Client: A lone arginine on a loop borders an otherwise helical site on the phage gp6-like head-tail connector protein. What does a minibinder need to fit there?

The target is: MTLVDLPTALAHLRIDAGEEDALVTLYLGAAEASAVEFLNRNVYVDQAALEAADEPPETLPMVANAAVQAAILLILGHLYANREEVAPGTMTKVPFGAHALLQPYRIGLGV

The starting binder is: SEEEVIEMKEEILEMAEEYVEDEEIKELAKDFLEEERSEQNIRTLLFIFQDYVEYGISEDQLLTLVKVVVNN

Computed backbone of the complex, before any changes:
């Protein structure tokens, strides 16, 4: 799933494209998964993707708005900074700054 | 509310002036806030600056986050 493109992720980390692309892609995927899991809803890269998915409206799907994208980048930065202490694919808790960005869009367990 | 939006804009600009050295970041924030923006995007920008001040992300990281808001 790619809610934030790799060039933006690399720019956030101040890494030139090339040598670390695969590693950054792995951590970006983990950051995206962490944010989406926290939100507890389906998240799409843009409105066209959301409409194409044709989700039942009661599932409350959303587009990765600026807050979600910013949260993903914050989580990515955390994972990358701690890469020697955190195995690839290991999910850590969402950093406090990312929580503030995601919390307004989080849905609880309904039904 | 309109009052909360004004307060958020003032807080963003105060943090930018006090804590940010990069003039590009300051200019992007100022330009963004001078136009009509959703309360949601203004609140997102506020949180990004609070994260910078409180948690010490780098100015390069701050610039990327601000660009995400401005271009969204």
């Amino acid at each position: 799933m790619t809610l934030v493109d790799l060039p933006t992720a690399l720019a956030h980390l101040r890494i030139d494209a090339g040598e670390e692309d695969a590693l950054v892609t792995l951590y970006l995927g983990a950051a995206e998964a962490s944010a989406v899991e926290f939100l507890n809803r389906n998240v799409y890269v843009d409105q066209a993707a959301l409409e194409a998915a044709d989700e039942p409206p009661e599932t409350l799907p959303m587009v990765a708005n600026a807050a979600v994208q910013a949260a993903i980048l914050l989580i990515l930065g955390h994972l990358y900074a701690n890469r020697e202490e955190v195995a690839p694919g290991t999910m850590t808790k969402v950093p406090f700054g990312a929580h503030a960005l995601l919390q307004p869009y989080r849905i609880g367990l309904g039904v | 509310s309109e009052e909360e939006v004004i307060e958020m804009k003032e807080e963003i600009l105060e943090m930018a002036e006090e804590y940010v050295e990069d003039e590009e970041i300051k200019e992007l924030a100022k330009d963004f806030l001078e136009e009509e923006r959703s309360e949601q995007n203004i609140r997102t920008l506020l949180f990004i600056f609070q994260d910078y001040v409180e948690y010490g992300i780098s100015e390069d990281q701050l610039l990327t986050l601000v660009k995400v808001v401005v271009n969204n």

Consultant: We can compare each candidate with the parent sequence, meaning the best design so far. All structures and binding changes here are computed predictions, not observations. Edits are always to the binder, which meets the target mainly through helices 3 and 4.

Client: What happens with I57E+L65P?

Consultant: It comes out far behind in the prediction, with no reliable placement on the target. In the parent sequence, loop residue I57 touches target L74, and L65 on helix 4 nestles among target H12, A70, L73 and L74. Proline may disrupt that helix, and glutamate brings charge to a greasy contact, so either could be responsible.

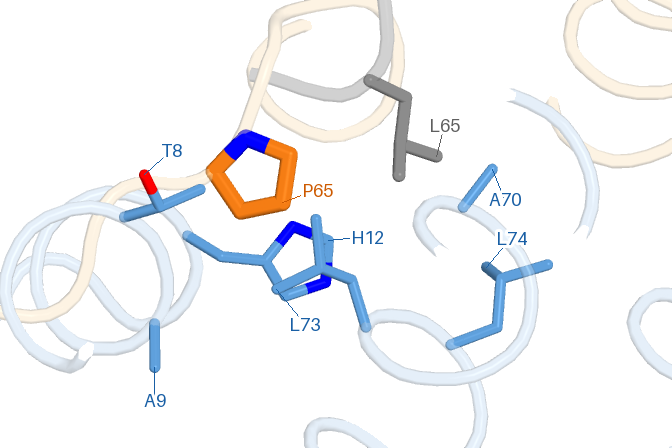
L65P is overlaid on the parent sequence's pose near target H12, A70, L73 and L74, with the old side chain gray, the new one orange and target residues blue. Only one of the repeated predictions is pictured each time, with dashes for its possible hydrogen bonds; only those that persist from model to model count as bonds in the text.

Client: And Y55L+V68W?

Consultant: Predicted affinity falls sharply, and no convincing bound arrangement emerges. Beforehand, Y55 on helix 3 meets target F96, and V68 on helix 4 meets target A66 and Q69. Tryptophan may be too bulky for valine's space, though its effect is not isolated.

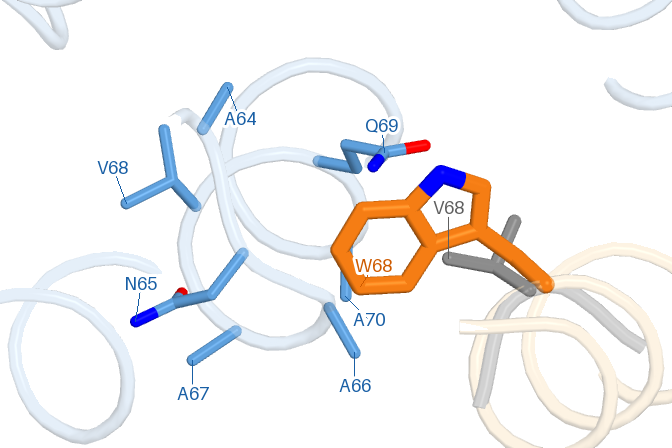
V68W is overlaid on the parent sequence's pose beside target A66, Q69 and A70.

Client: What about L65V alone?

Consultant: It is predicted to be harmful. Valine keeps target A70 and L73 but loses target H12 and L74, while binder T44 and V68 lose target A66. Being hydrophobic is apparently insufficient here without leucine's reach.

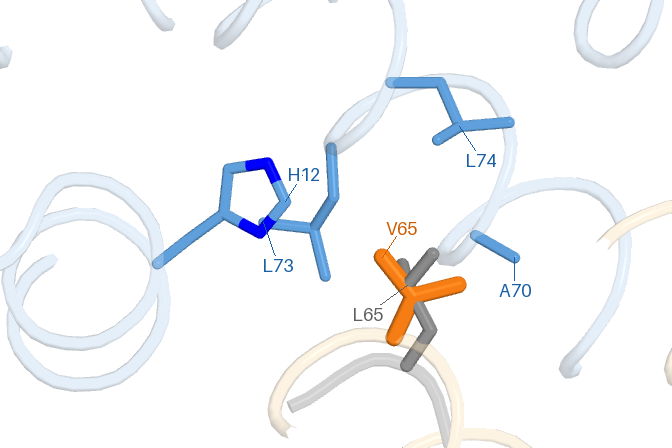
L65V is shown with target H12, A70, L73 and L74.

Client: How does F47I fare?

Consultant: It comes out ahead in the prediction and becomes the parent sequence. Both side chains rest against target A100 and L101 from helix 3, so the contacts alone do not explain the gain. A compact aliphatic group may fit this patch more comfortably than a ring.

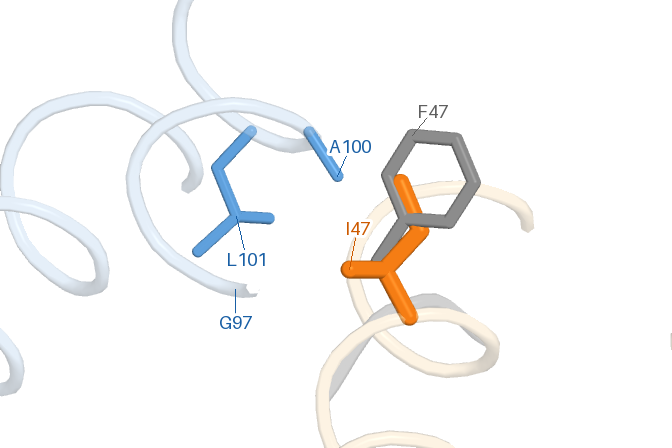
F47I is shown with target G97, A100 and L101.

Client: What does D51E+Y55N do?

Consultant: Predicted affinity rises, and both helix 3 edits are carried forward. D51 only grazes target L74 and G97, whereas the longer E51 lies against that leucine and hydrogen-bonds to the glycine's backbone. N55 gives up tyrosine's contact with target F96. Glutamate's reach plausibly outweighs that loss, but neither edit can take sole credit.

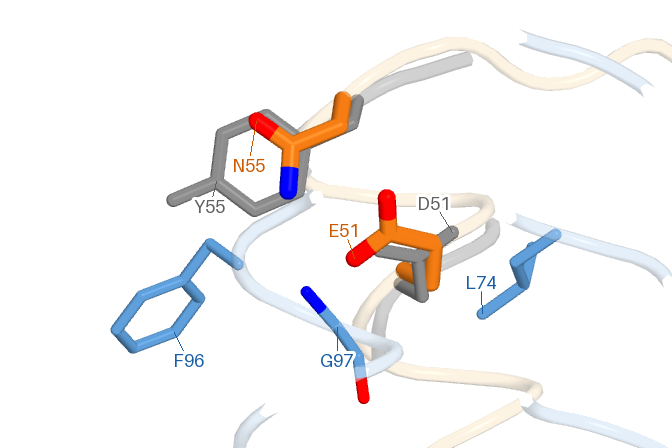
D51E+Y55N is shown with target L74, F96 and G97.

Client: And Q61H+T64Q?

Consultant: The pair is predicted to be very harmful. Both helix 4 positions still touch target H12, and Q64 adds target A11, so the contacts offer no clear cause. Crowding around the target histidine is one possibility.

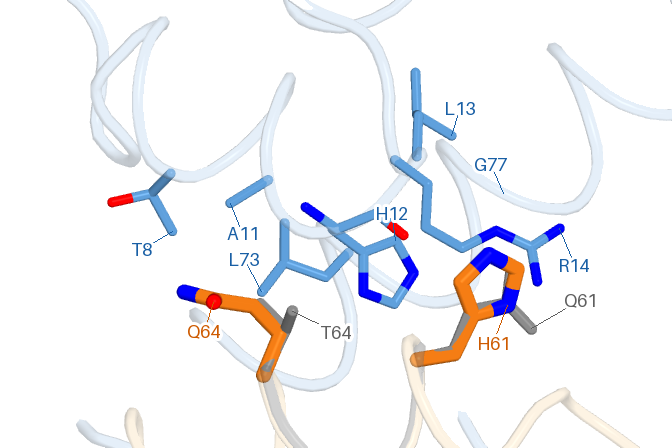
Q61H+T64Q appears beside target A11, H12 and R14.

Client: How about T44Y+E51W?

Consultant: This candidate lands far behind in the prediction and has no dependable pose. In the parent sequence, T44 on helix 3 sits against target A67 and L101, while E51 engages target L74 and G97. Large rings may keep the helix from seating, and tryptophan cannot accept a hydrogen bond as glutamate does.

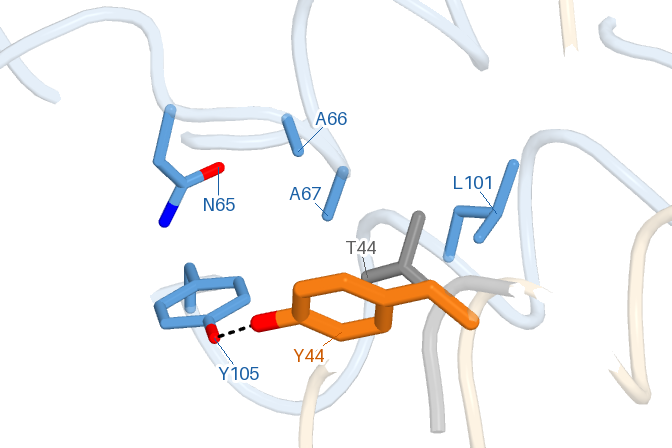
T44Y is shown with target A66, A67, L101 and Y105.

Client: What comes of E21D+R37K?

Consultant: Predicted affinity is essentially unchanged, so the parent sequence stays. These loop positions make no lasting contact with the target before or after, and each edit preserves charge, which probably explains the tolerance.

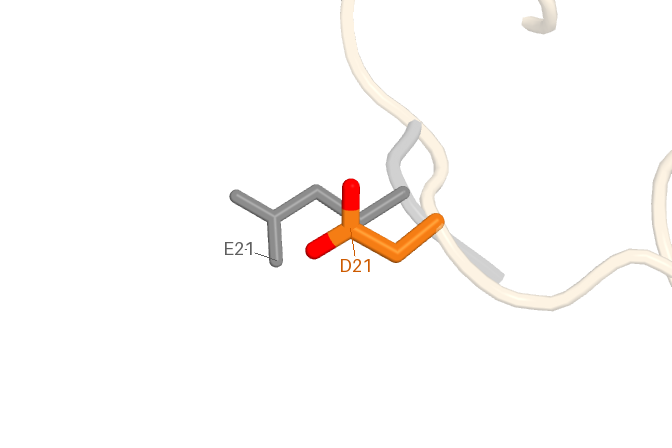
E21D is shown with no target residue near enough to draw.

Client: And V68A+N72L?

Consultant: There is a large fall in predicted affinity. V68 touches target A66 and Q69, and alanine holds on to neither. Position 72, just beyond helix 4, meets target A66 as either asparagine or leucine. The missing valine bulk is a plausible cause, although N72L may contribute.

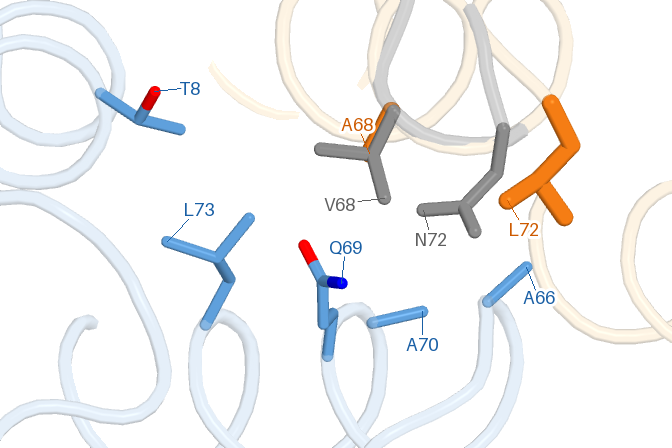
V68A+N72L appears with target A66, Q69 and A70.

Client: Where does R43I+V68T stand?

Consultant: It comes out behind in the prediction. Position 43 on helix 3 has no stable target contact in either form. T68 keeps target Q69 but loses target A66. Threonine resembles valine in shape, so its polar hydroxyl may suit this spot less well, but the edits' effects are entangled.

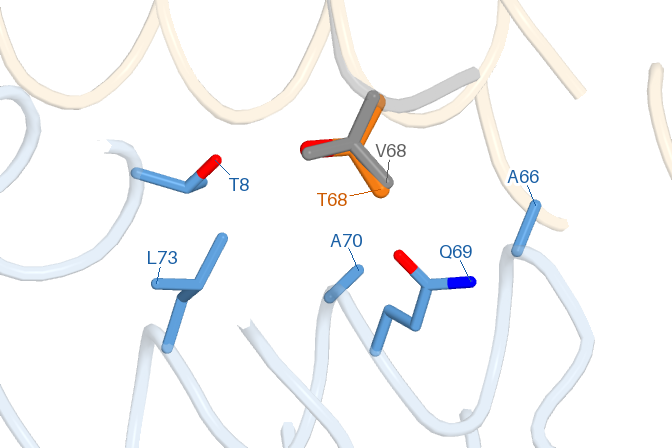
V68T is shown with target A66, Q69 and L73.

Client: What about Q61E?

Consultant: It is predicted to be harmless but brings no clear gain and is not kept. Glutamate leans on target H12 just as glutamine does. Their similar outlines suggest that shape matters more than charge here.

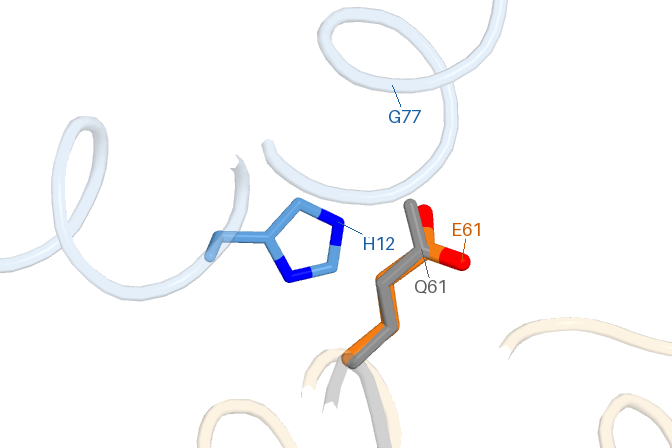
Q61E is shown with target H12 and G77.

Client: And I48M?

Consultant: Predicted affinity falls steeply. I48 on helix 3 presses against target A70, which methionine only brushes, and binder E51 and I57 both lose target L74. The long, flexible chain may fill the space over that small alanine less well than a branched one.

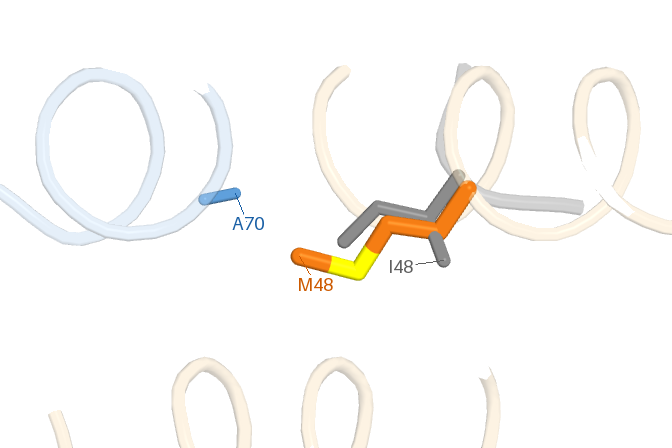
I48M is shown facing target A70.

Client: How does T64I+V69N compare?

Consultant: It is far behind in the prediction. On helix 4, I64 keeps target H12 and adds target A11, while N69 settles against target A66, which valine only skims. Hydrogen bonds appear from binder Q61 to the target H12 backbone and from binder N72 to target Q69, but binder I57 loses target L74. That loss, or the cost of burying a polar asparagine, might outweigh the added contacts.

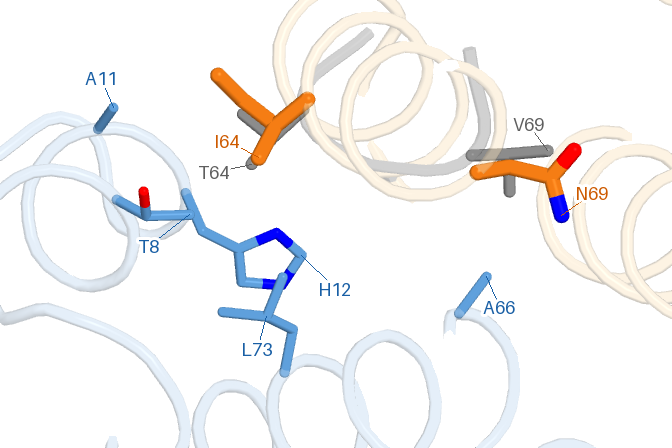
T64I+V69N appears with target A11, H12 and A66.

Client: What does R43L do by itself?

Consultant: The edit is predicted to be harmful. Neither side chain consistently touches the target, so contacts do not explain it. It does caution against blaming V68T alone for the R43I+V68T result.

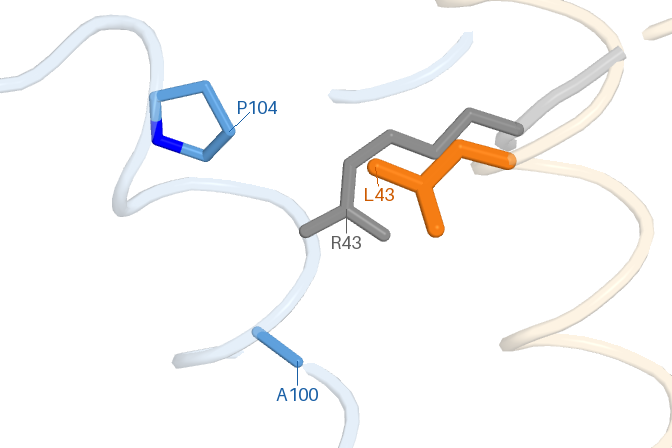
R43L is shown near target A100 and P104.

Client: And I48L?

Consultant: It comes out about level in the prediction, and the parent sequence retains isoleucine. Leucine maintains the contact with target A70. Binder T64 gains target A11, while binder E51 and I57 lose target L74. Those same losses accompany I48M, so methionine's poorer fit on target A70 is the likelier reason for its result.

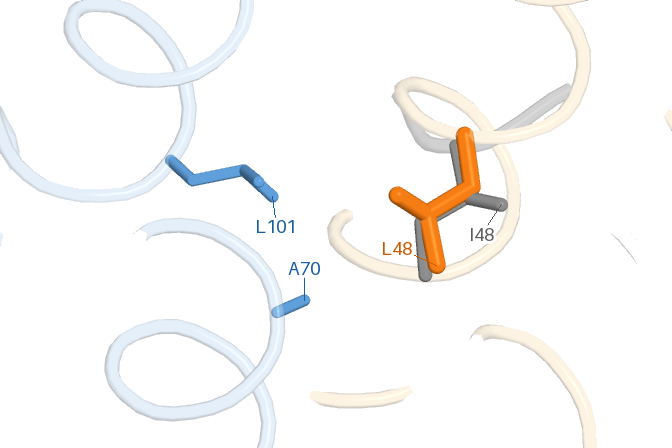
I48L is shown with target A70 and L101.

Client: What happens with E4Y+D60Y?

Consultant: The pair is predicted to be helpful, and both edits join the parent sequence. Position 4 on helix 1 has no persistent target contact either way. On helix 4, D60 forms a salt bridge with target R14, the loop arginine. Y60 gives that up but still lies against it, and aromatic rings often pair well with arginine's flat, charged end. Binder R43 also gains a hydrogen bond to the target A100 backbone. D60Y looks the likelier contributor, but no candidate isolates it.

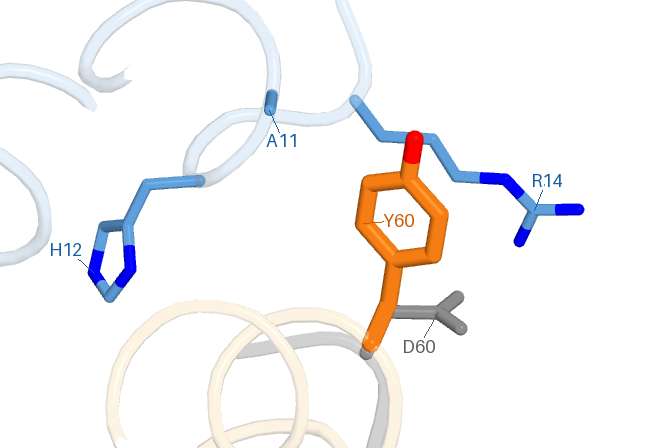
D60Y is shown with target A11, H12 and R14.

Client: And I47Y+Q61T?

Consultant: Predicted affinity falls a long way. Y47 keeps target L101 but loses target A100, and T61 has only glancing contact with target H12 and L74. Binder R43 loses its hydrogen bond, binder I48 leaves target A70, and binder E51 leaves target L74. New hydrogen bonds from binder Y60, T64 and N72, to the target's A11 backbone, H12 and Q69 respectively, apparently do not compensate. A ring at 47 may displace helix 3, consistent with F47I, though Q61T could share the blame.

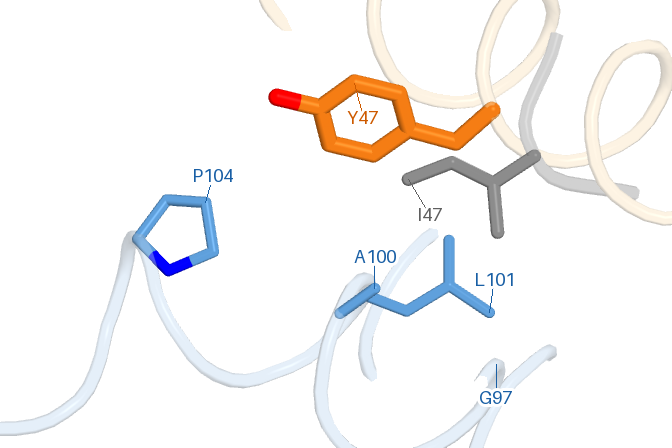
I47Y is shown with target G97, A100, L101 and P104.

Client: Which design is best overall?

Consultant: The one carrying E4Y+F47I+D51E+Y55N+D60Y. It comes out far ahead of the start in the prediction, with a confidently modelled interface.

Its sequence is: SEEYVIEMKEEILEMAEEYVEDEEIKELAKDFLEEERSEQNIRTLLIIFQEYVENGISEYQLLTLVKVVVNN

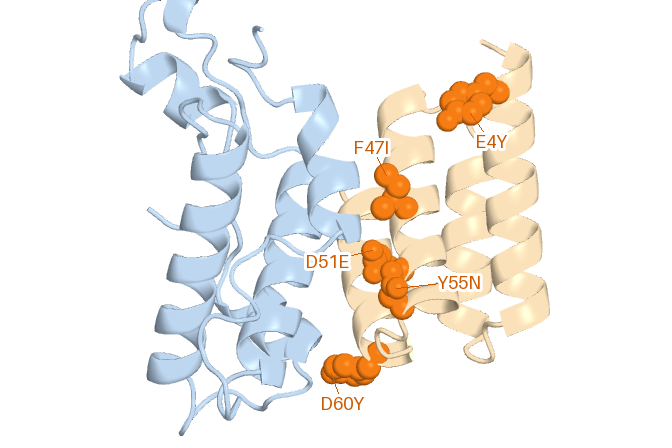
The whole final complex has the target in pale blue and the binder in pale orange, with side chains that differ from the start as orange spheres.

Client: So what does this target want from a binder?

Consultant: The predictions favor a core of branched, aliphatic side chains. Binder L65 spans target H12, A70, L73 and L74, and binder I47 covers target A100 and L101. Isoleucine or leucine at 48 fits over target A70. Around them, binder I57 meets target L74, binder V68 meets target Q69, and the small binder T44 fits against target A67 and L101.

At the edges, they favor glutamate at 51 reaching the target G97 backbone, arginine at 43 near target A100, and tyrosine at 60 against target R14, although the gains at 51 and 60 each come with a partner edit. Beside target H12, they support glutamine or glutamate at 61 and threonine at 64.

They argue against shortening binder L65, placing methionine at 48 or a ring at 47, and making position 43 hydrophobic. Less certainly, because the edits are paired, they disfavor proline in helix 4, charge at 57, large rings at 44, 51 or 68, bigger residues at 64, and a smaller or polar residue at 68. Preserving the snug hydrophobic fit appears to matter more for predicted affinity than adding hydrogen bonds around it.